Client: Which surface of the target does this nanobody cover?

Consultant: A patch of strands and loops, bordered by a helix, on a DUF2849 domain-containing protein from Rhodospirillales. All structures and binding effects discussed here are computed, not measured.

Client: The target sequence is MKPQILTANRLRDGIVVFFTRDGGWSERIDDSWVSDDEASRAELVAAGERAVAAGTVVGPYLIDAAVSGGHIRADRLRERIRAAGPTAGSEQTLKYV

The starting nanobody is EVQLVESGGGLVQPGGSLTLSCAASGFTGSIWMSAWYRQAPGKKRELVAYIKDDGSTKYMDSVKGRFTISRDNAKNSVYLQMNSLRAEDTAVYYCAKIVRVVDGGTPYLDIYWGQGTLVTVSS

Predicted complex (target, then binder):
């Protein structure tokens, strides 16, 4: 079963965010709650819908990702570019440029 | 490719009005939401208003009753009517559109930004 994470854009500023296990949203892809079973996938979908209803995010959707050594990498290039947006100030963000 | 073109910004006196326009072209999906954001000098970008594909709208509190978002689906355009403008409305205004994109693979959502149009409210 392919690991998936939940991403969206934060409504207040339009920044790319990822849903975390503690029920929040982070600009860092490495903080994502990684789902690898149907029950957790359903929880991610429900969390996205609740966040839209609360006005926290827009456009939540699942993306495929790989996990290695505590790091998360989106499978599609377009999603990796989204994750490395200009609001991240870390050294890891520069490697996508 | 996808282009968002804002227009309608300018210099206006307090109490004046402006209409911002944003036209979209070059996308291969459907527009799920159109929004206006603004960024004042030295401040973070903030949502002003949005309109979803079902017609529902939302406004930030400070602009309610003064600003109206609308759209023309035939032209893929969204508008922001700004009335009773105040000095604190001075900012660069950005159009944003969230689009369902199909590029030969699994459909996904993406956000596209315009380059911004300056609104200056000054005596």
């Amino acid at each position: 079963m392919k690991p998936q994470i939940l991403t969206a854009n934060r409504l207040r500023d339009g920044i790319v965010v990822f849903f975390t296990r503690d029920g929040g949203w982070s600009e860092r892809i490495d903080d994502s709650w990684v789902s690898d079973d149907e029950a957790s996938r359903a929880e991610l979908v429900a969390a996205g819908e609740r966040a839209v209803a609360a006005g926290t995010v827009v456009g939540p959707y699942l993306i495929d990702a790989a996990v290695s050594g505590g790091h998360i990498r989106a499978d599609r290039l377009r999603e990796r570019i989204r994750a490395a947006g200009p609001t991240a100030g870390s050294e890891q963000t520069l490697k996508y440029v | 490719e996808v282009q968002l073109v804002e227009s309608g910004g300018g210099l206006v006196q307090p109490g004046g009005s402006l209409t911002l326009s944003c036209a979209a072209s070059g996308f291969t999906g459907s527009i799920w939401m159109s929004a206006w954001y603004r960024q004042a000098p030295g401040k973070k970008r903030e949502l002003v208003a949005y309109i979803k594909d079902d017609g529902s709208t939302k406004y930030m509190d400070s602009v309610k009753g003064r600003f109206t978002i609308s759209r023309d689906n035939a032209k893929n355009s969204v508008y922001l009517q700004m009335n009773s403008l105040r000095a604190e409305d001075t900012a660069v205004y950005y159009c944003a559109k969230i689009v369902r994109v199909v590029d030969g693979g699994t459909p996904y959502l993406d956000i596209y930004w315009g380059q911004g149009t300056l609104v200056t409210v000054s005596s």

With each chain numbered sequentially, rather than by an antibody scheme, what touches what?

Consultant: The binder's framework residues Tyr37, Arg45, Leu47 and Trp113 meet the target stretch from Leu11 to Gly14. CDR1 rests on target Val58, CDR2 touches Leu11, and CDR3 reaches Asn9, Val58, Gly59, Tyr61 and Arg78. Each mutant is compared with the parent sequence, meaning the best design so far.

Client: The first mutant combines Trp32Gln in CDR1 with Tyr108Asp in CDR3. The tryptophan lies against target Val58 and Gly59, while the tyrosine touches and hydrogen-bonds to target Arg78.

Consultant: The pair is predicted to be harmless but no help, so the parent sequence stays. Gln32 has no stable contact, and Asp108 forms a salt bridge with target Arg76. That attraction may offset the lost packing, though the two effects cannot be separated.

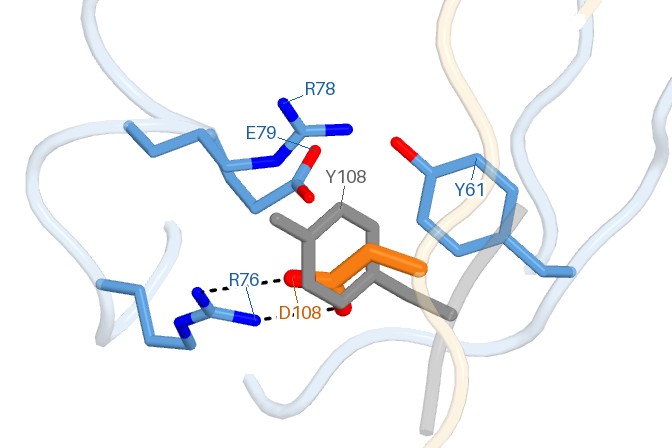
Tyr108Asp near target Arg76 and Arg78, with the old side chain gray, the new one orange and target residues blue. In every panel, a dashed line is a polar contact in that particular model; the discussion ignores those that don't recur across predictions.

Client: What about Leu109Thr in CDR3? The leucine sits against target Gly59 and Tyr61, and its backbone hydrogen-bonds to the latter.

Consultant: This is predicted to boost binding greatly, and the mutant becomes the parent sequence. Thr109 touches both residues and now hydrogen-bonds to the Gly59 backbone, in place of the bond to Tyr61. The nanobody shifts, and its Ile98 leaves target Val58. A short side chain with a hydroxyl probably suits this exposed piece of backbone.

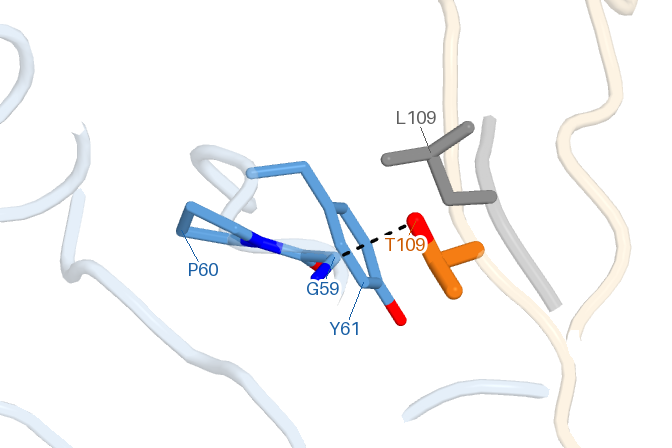
Leu109Thr beside target Gly59, Pro60 and Tyr61.

Client: And if Thr109His replaces that threonine, with its bond to target Gly59?

Consultant: The mutant is a poorer predicted binder and is dropped. His109 touches Gly59 but loses the hydrogen bond and the contact with target Tyr61, although binder Ile98 returns to target Val58. The ring can form hydrogen bonds, but apparently has the wrong shape to do so here.

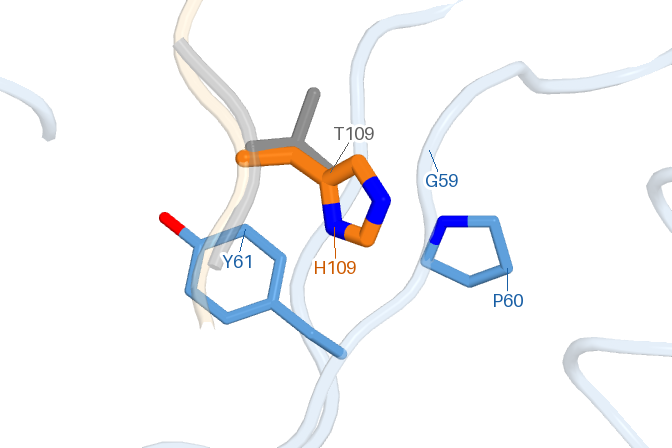
Thr109His beside target Gly59, Pro60 and Tyr61.

Client: Next come Tyr50Phe in CDR2 and Asp110Pro in CDR3. The tyrosine contacts target Leu11, and the aspartate forms a salt bridge with target Arg78.

Consultant: Predicted binding is about the same, and neither is kept. Phe50 still covers Leu11, while Pro110 has no lasting partner. In a shifted pose, binder Asp103 takes over the bridge to Arg78, which may compensate, and binder Ile98 meets target Val58.

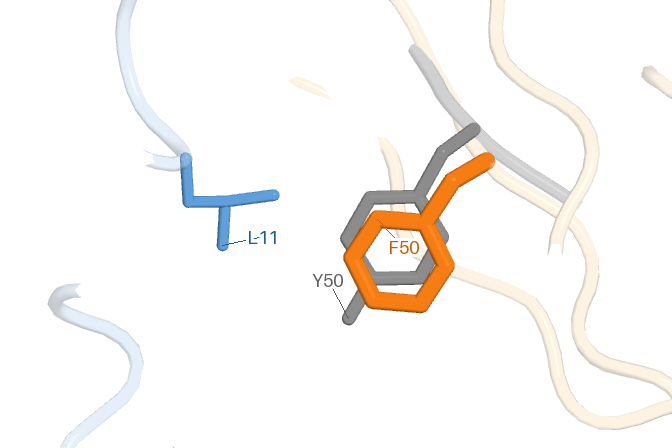
Tyr50Phe next to target Leu11.

Client: How does Pro107Val fare? That CDR3 proline only grazes target Tyr61.

Consultant: It is level by the score, so proline stays. Valine makes equally marginal contact, which probably leaves little to gain or lose.

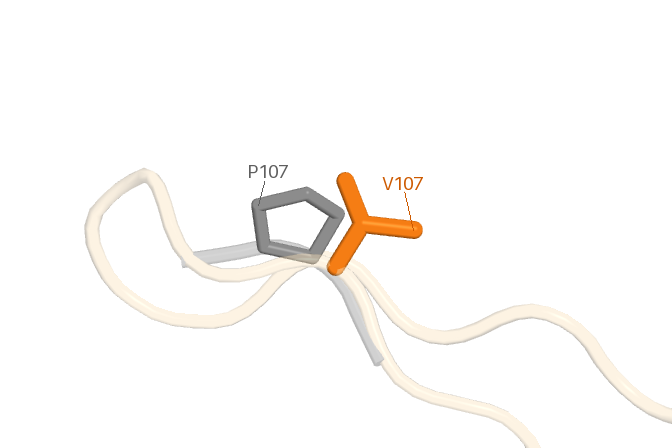
Pro107Val, with no target residue near enough to draw.

Client: Another mutant pairs Thr106Tyr with Tyr112Asn, both in CDR3. Neither original residue has a steady hold on the target.

Consultant: Together they are expected to enhance affinity, and both enter the parent sequence. Tyr106 lies against target Arg76 and Glu79 and hydrogen-bonds to the glutamate, while Asn112 remains unengaged. The tyrosine's longer reach is a plausible explanation, but neither mutation is tested alone.

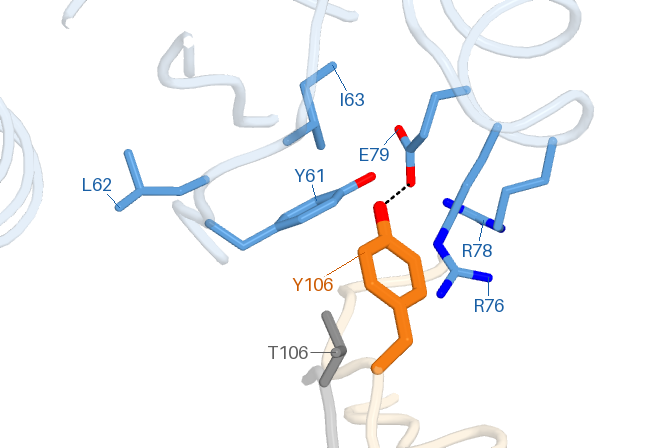
Thr106Tyr with target Tyr61, Arg76, Arg78 and Glu79.

Client: Binder Tyr108 now rests on target Tyr61 and Arg78. What does Tyr108Glu do?

Consultant: It is predicted to diminish binding and is set aside. Glu108 keeps both contacts and forms salt bridges with target Arg76 and Arg78. However, the pose moves, and binder Tyr106 loses its contact with Arg76 and its bond to target Glu79. Exposed salt bridges compete with water, and these may not repay the loss of the ring and the disturbance nearby.

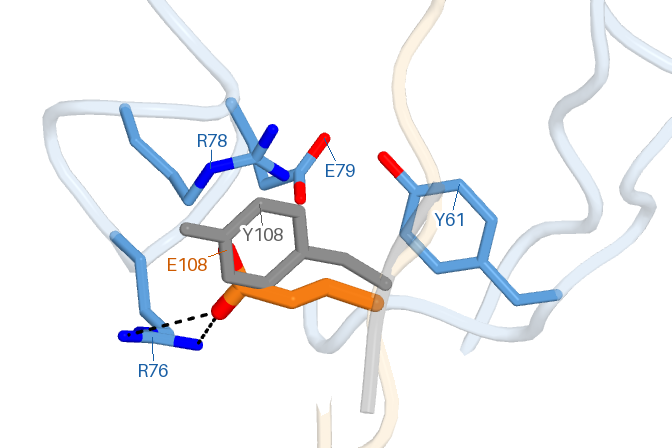
Tyr108Glu among target Tyr61, Arg76, Arg78 and Glu79.

Client: What of Thr109Glu, at the threonine that touches target Gly59 and Tyr61?

Consultant: That mutant is inferior by the score, so threonine remains. Glutamate touches both residues but lacks the bond to the Gly59 backbone. Its longer, charged side chain cannot donate a hydrogen bond as a hydroxyl does, which may be the problem.

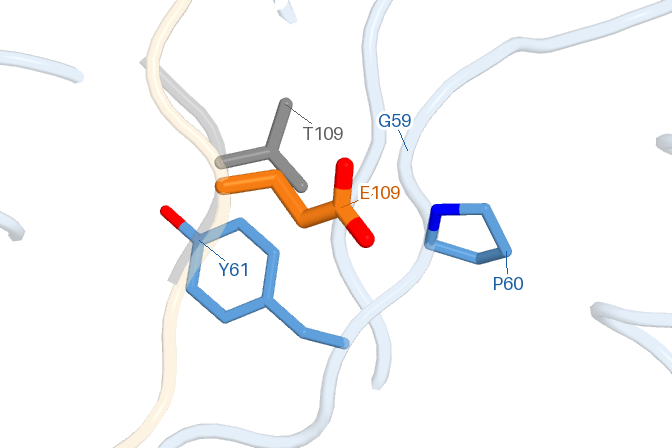
Thr109Glu beside target Gly59, Pro60 and Tyr61.

Client: Then there is Asp110Phe, replacing the aspartate paired with target Arg78.

Consultant: It is expected to reduce affinity sharply and is rejected. Phe110 finds no stable contact, the nanobody shifts, and its Tyr106 loses the bond to target Glu79. Binder Met33 and Ile98 gain contacts with target Leu11 and Val58, and the binder's Thr109 backbone bonds to target Arg82, evidently without making up the loss. Unlike in the proline mutant, no other acidic residue takes over at Arg78, which could explain the difference.

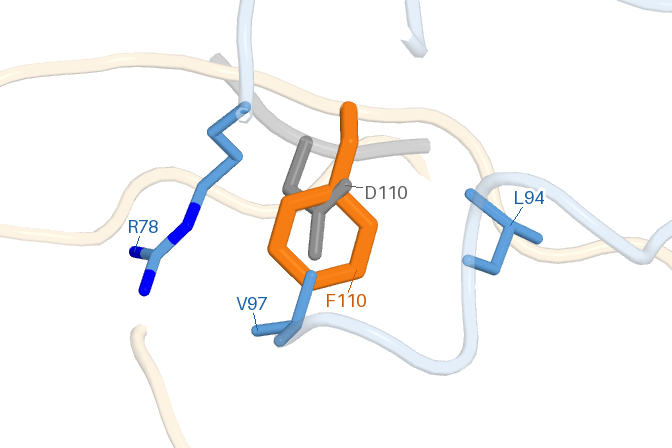
Asp110Phe with target Arg78, Leu94 and Val97.

Client: Suppose Trp32Ile comes with Tyr108Asp. Here the tryptophan touches target Val58, and the tyrosine touches target Tyr61 and Arg78.

Consultant: The combination is predicted to be harmful and is not kept. Ile32 makes no steady contact. Asp108 bridges to target Arg76 and Arg78, but leaves Tyr61 and sits near the like charge of target Glu79. Binder Met33, Ile98 and Asp110 add contacts with target Leu11, Val58 and Arg82, respectively. Repulsion or either lost ring could be responsible. Since Tyr108Asp also appears in the neutral first mutant, its cost may depend on the surrounding sequence.

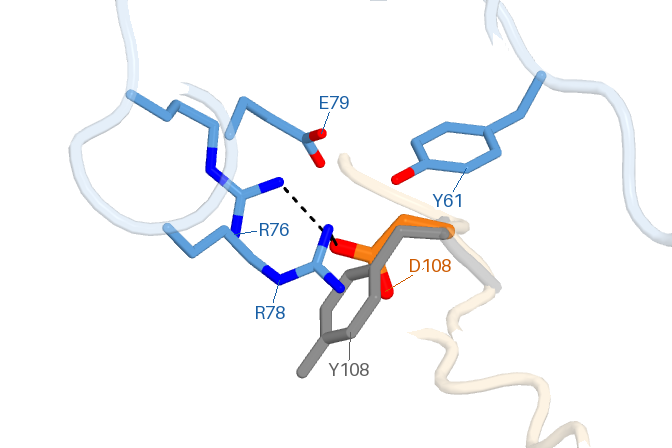
Tyr108Asp among target Tyr61, Arg76, Arg78 and Glu79.

Client: And the opposite charge, Tyr108Lys, in place of the ring on target Tyr61 and Arg78?

Consultant: This gives a poorer predicted binder, and tyrosine stays. Lysine touches both residues but brings a positive charge close to Arg78, while binder Tyr106 loses its bond to target Glu79. With neither charge helping, an uncharged ring seems the better match for this mixed patch.

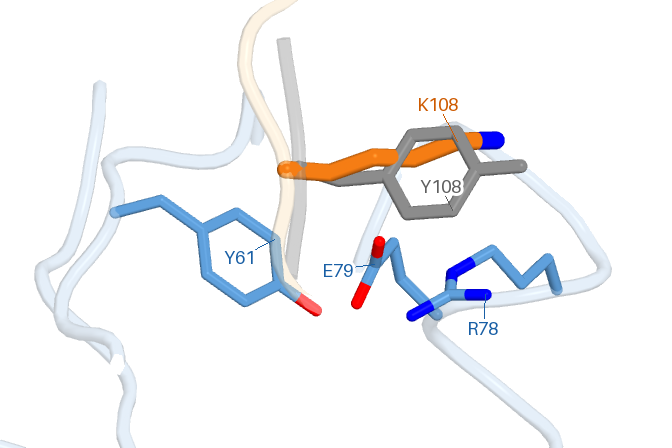
Tyr108Lys near target Tyr61, Arg78 and Glu79.

Client: Thr109Leu restores the starting residue where threonine bonds to target Gly59 and touches Tyr61. What happens?

Consultant: Predicted binding diminishes steeply, so the reversal is discarded. Leucine retains only its packing against Gly59, and the bond from binder Tyr106 to target Glu79 also goes. This suggests that threonine both grips the target backbone and helps position the neighboring loop residues.

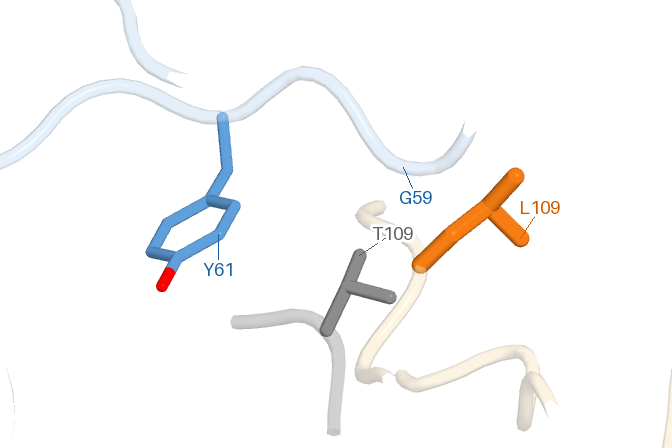
Thr109Leu beside target Gly59 and Tyr61.

Client: How about Tyr50Leu, at the CDR2 tyrosine lying on target Leu11?

Consultant: It is predicted to be harmless, without a gain, and the parent sequence is unchanged. Leucine maintains the contact, as phenylalanine does, so a hydrophobic side chain seems sufficient here.

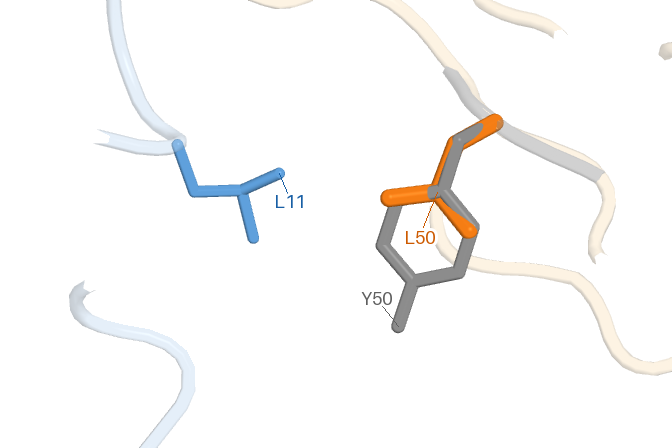
Tyr50Leu next to target Leu11.

Client: Trp32Tyr changes the CDR1 ring that rests on target Val58. How does it compare?

Consultant: The mutant is superior by the score and becomes the parent sequence. Tyr32 holds on to Val58, unlike glutamine or isoleucine. Binder Met33 also gains target Leu11, and binder Ile98 regains Val58. The smaller ring may preserve the contact while letting its neighbors settle closer.

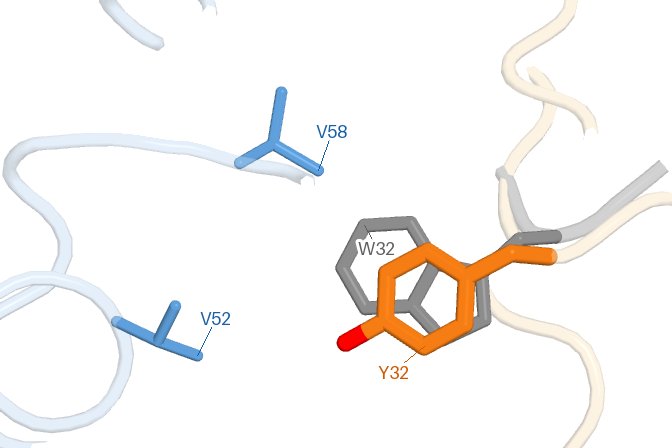
Trp32Tyr with target Val52 and Val58.

Client: Now take Thr109Leu with Ile111His. The threonine engages target Gly59 and Tyr61, and the CDR3 isoleucine leans on target Asn9.

Consultant: That is a far poorer predicted binder, and neither mutation is retained. His111 touches and hydrogen-bonds to Asn9, while Leu109 keeps the packing but lacks the Gly59 bond. As the pose shifts, binder Tyr108 gains a bond to target Arg78 and binder Met33 leaves target Leu11. Thr109Leu alone carries a large predicted cost, so the histidine need not be to blame.

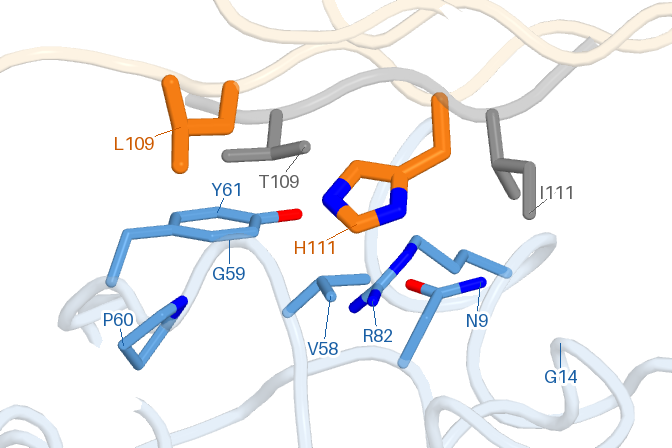
Thr109Leu and Ile111His with target Asn9, Gly59 and Tyr61 among the surrounding residues.

Client: What does Gly29Asp do in CDR1, where the glycine has no consistent target contact?

Consultant: Expected affinity hardly changes, and glycine stays. The aspartate also finds no partner, probably explaining the indifference. Binder Ile111 loses touch with target Asn9, at no evident cost.

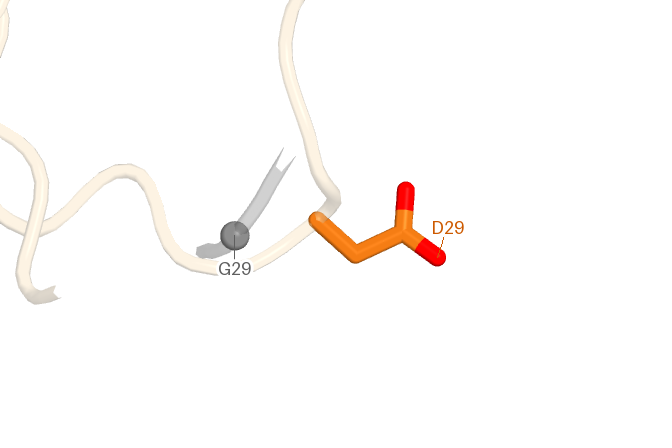
Gly29Asp, with the old binder laid onto the new pose and no target residue near enough to draw.

Client: And Val102Thr, at a CDR3 valine without a regular partner on the target?

Consultant: It is predicted to be neutral and is not adopted. Threonine is similar in size and likewise unengaged, so the interface presumably has little to respond to.

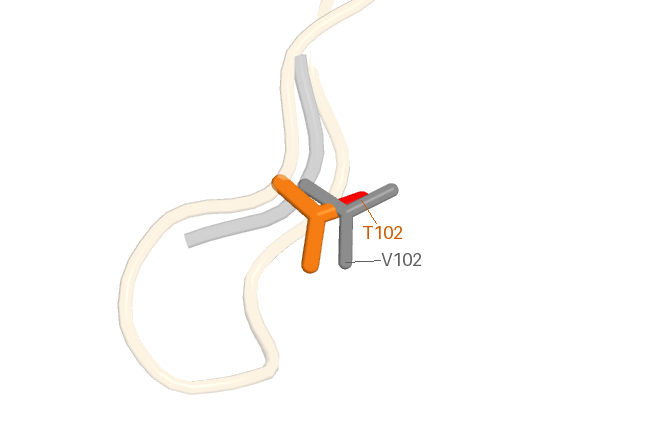
Val102Thr, with no target residue close enough to show.

Client: Which design comes out best overall?

Consultant: The one carrying Trp32Tyr, Thr106Tyr, Leu109Thr and Tyr112Asn. It is a far better predicted binder than the start, and its interface is modelled with confidence. Its sequence is EVQLVESGGGLVQPGGSLTLSCAASGFTGSIYMSAWYRQAPGKKRELVAYIKDDGSTKYMDSVKGRFTISRDNAKNSVYLQMNSLRAEDTAVYYCAKIVRVVDGGYPYTDINWGQGTLVTVSS

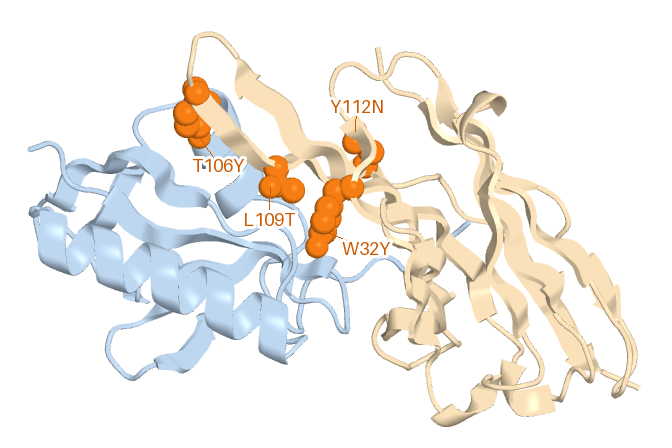
The final complex, with the target pale blue, the binder pale orange and side chains that differ from the start as orange spheres.

Client: So what does this target want from a binder?

Consultant: Most clearly, the predictions favor threonine at binder position 109, small and able to hydrogen-bond to the target's Gly59 backbone. They also favor an acidic partner for target Arg78, here binder Asp110, and an uncharged ring at 108 against target Tyr61 and Arg78. Tyrosine suits position 32 over target Val58, and probably position 106 by target Arg76 and Glu79, although that evidence comes from a double mutant.

Binder Tyr37, Arg45 and Leu47 supply hydrogen bonds to the target backbone from Leu11 to Asp13, with binder Trp113 alongside, but alternatives there are untested. Position 50 accepts other hydrophobic side chains, and the mutations at 29, 102 and 107 matter little.

The predictions argue against larger residues at 109, charges at 108 in the improved interface, and leaving target Arg78 without a salt bridge. They also caution against judging a mutation by its new bonds alone, without checking what its neighbors lose.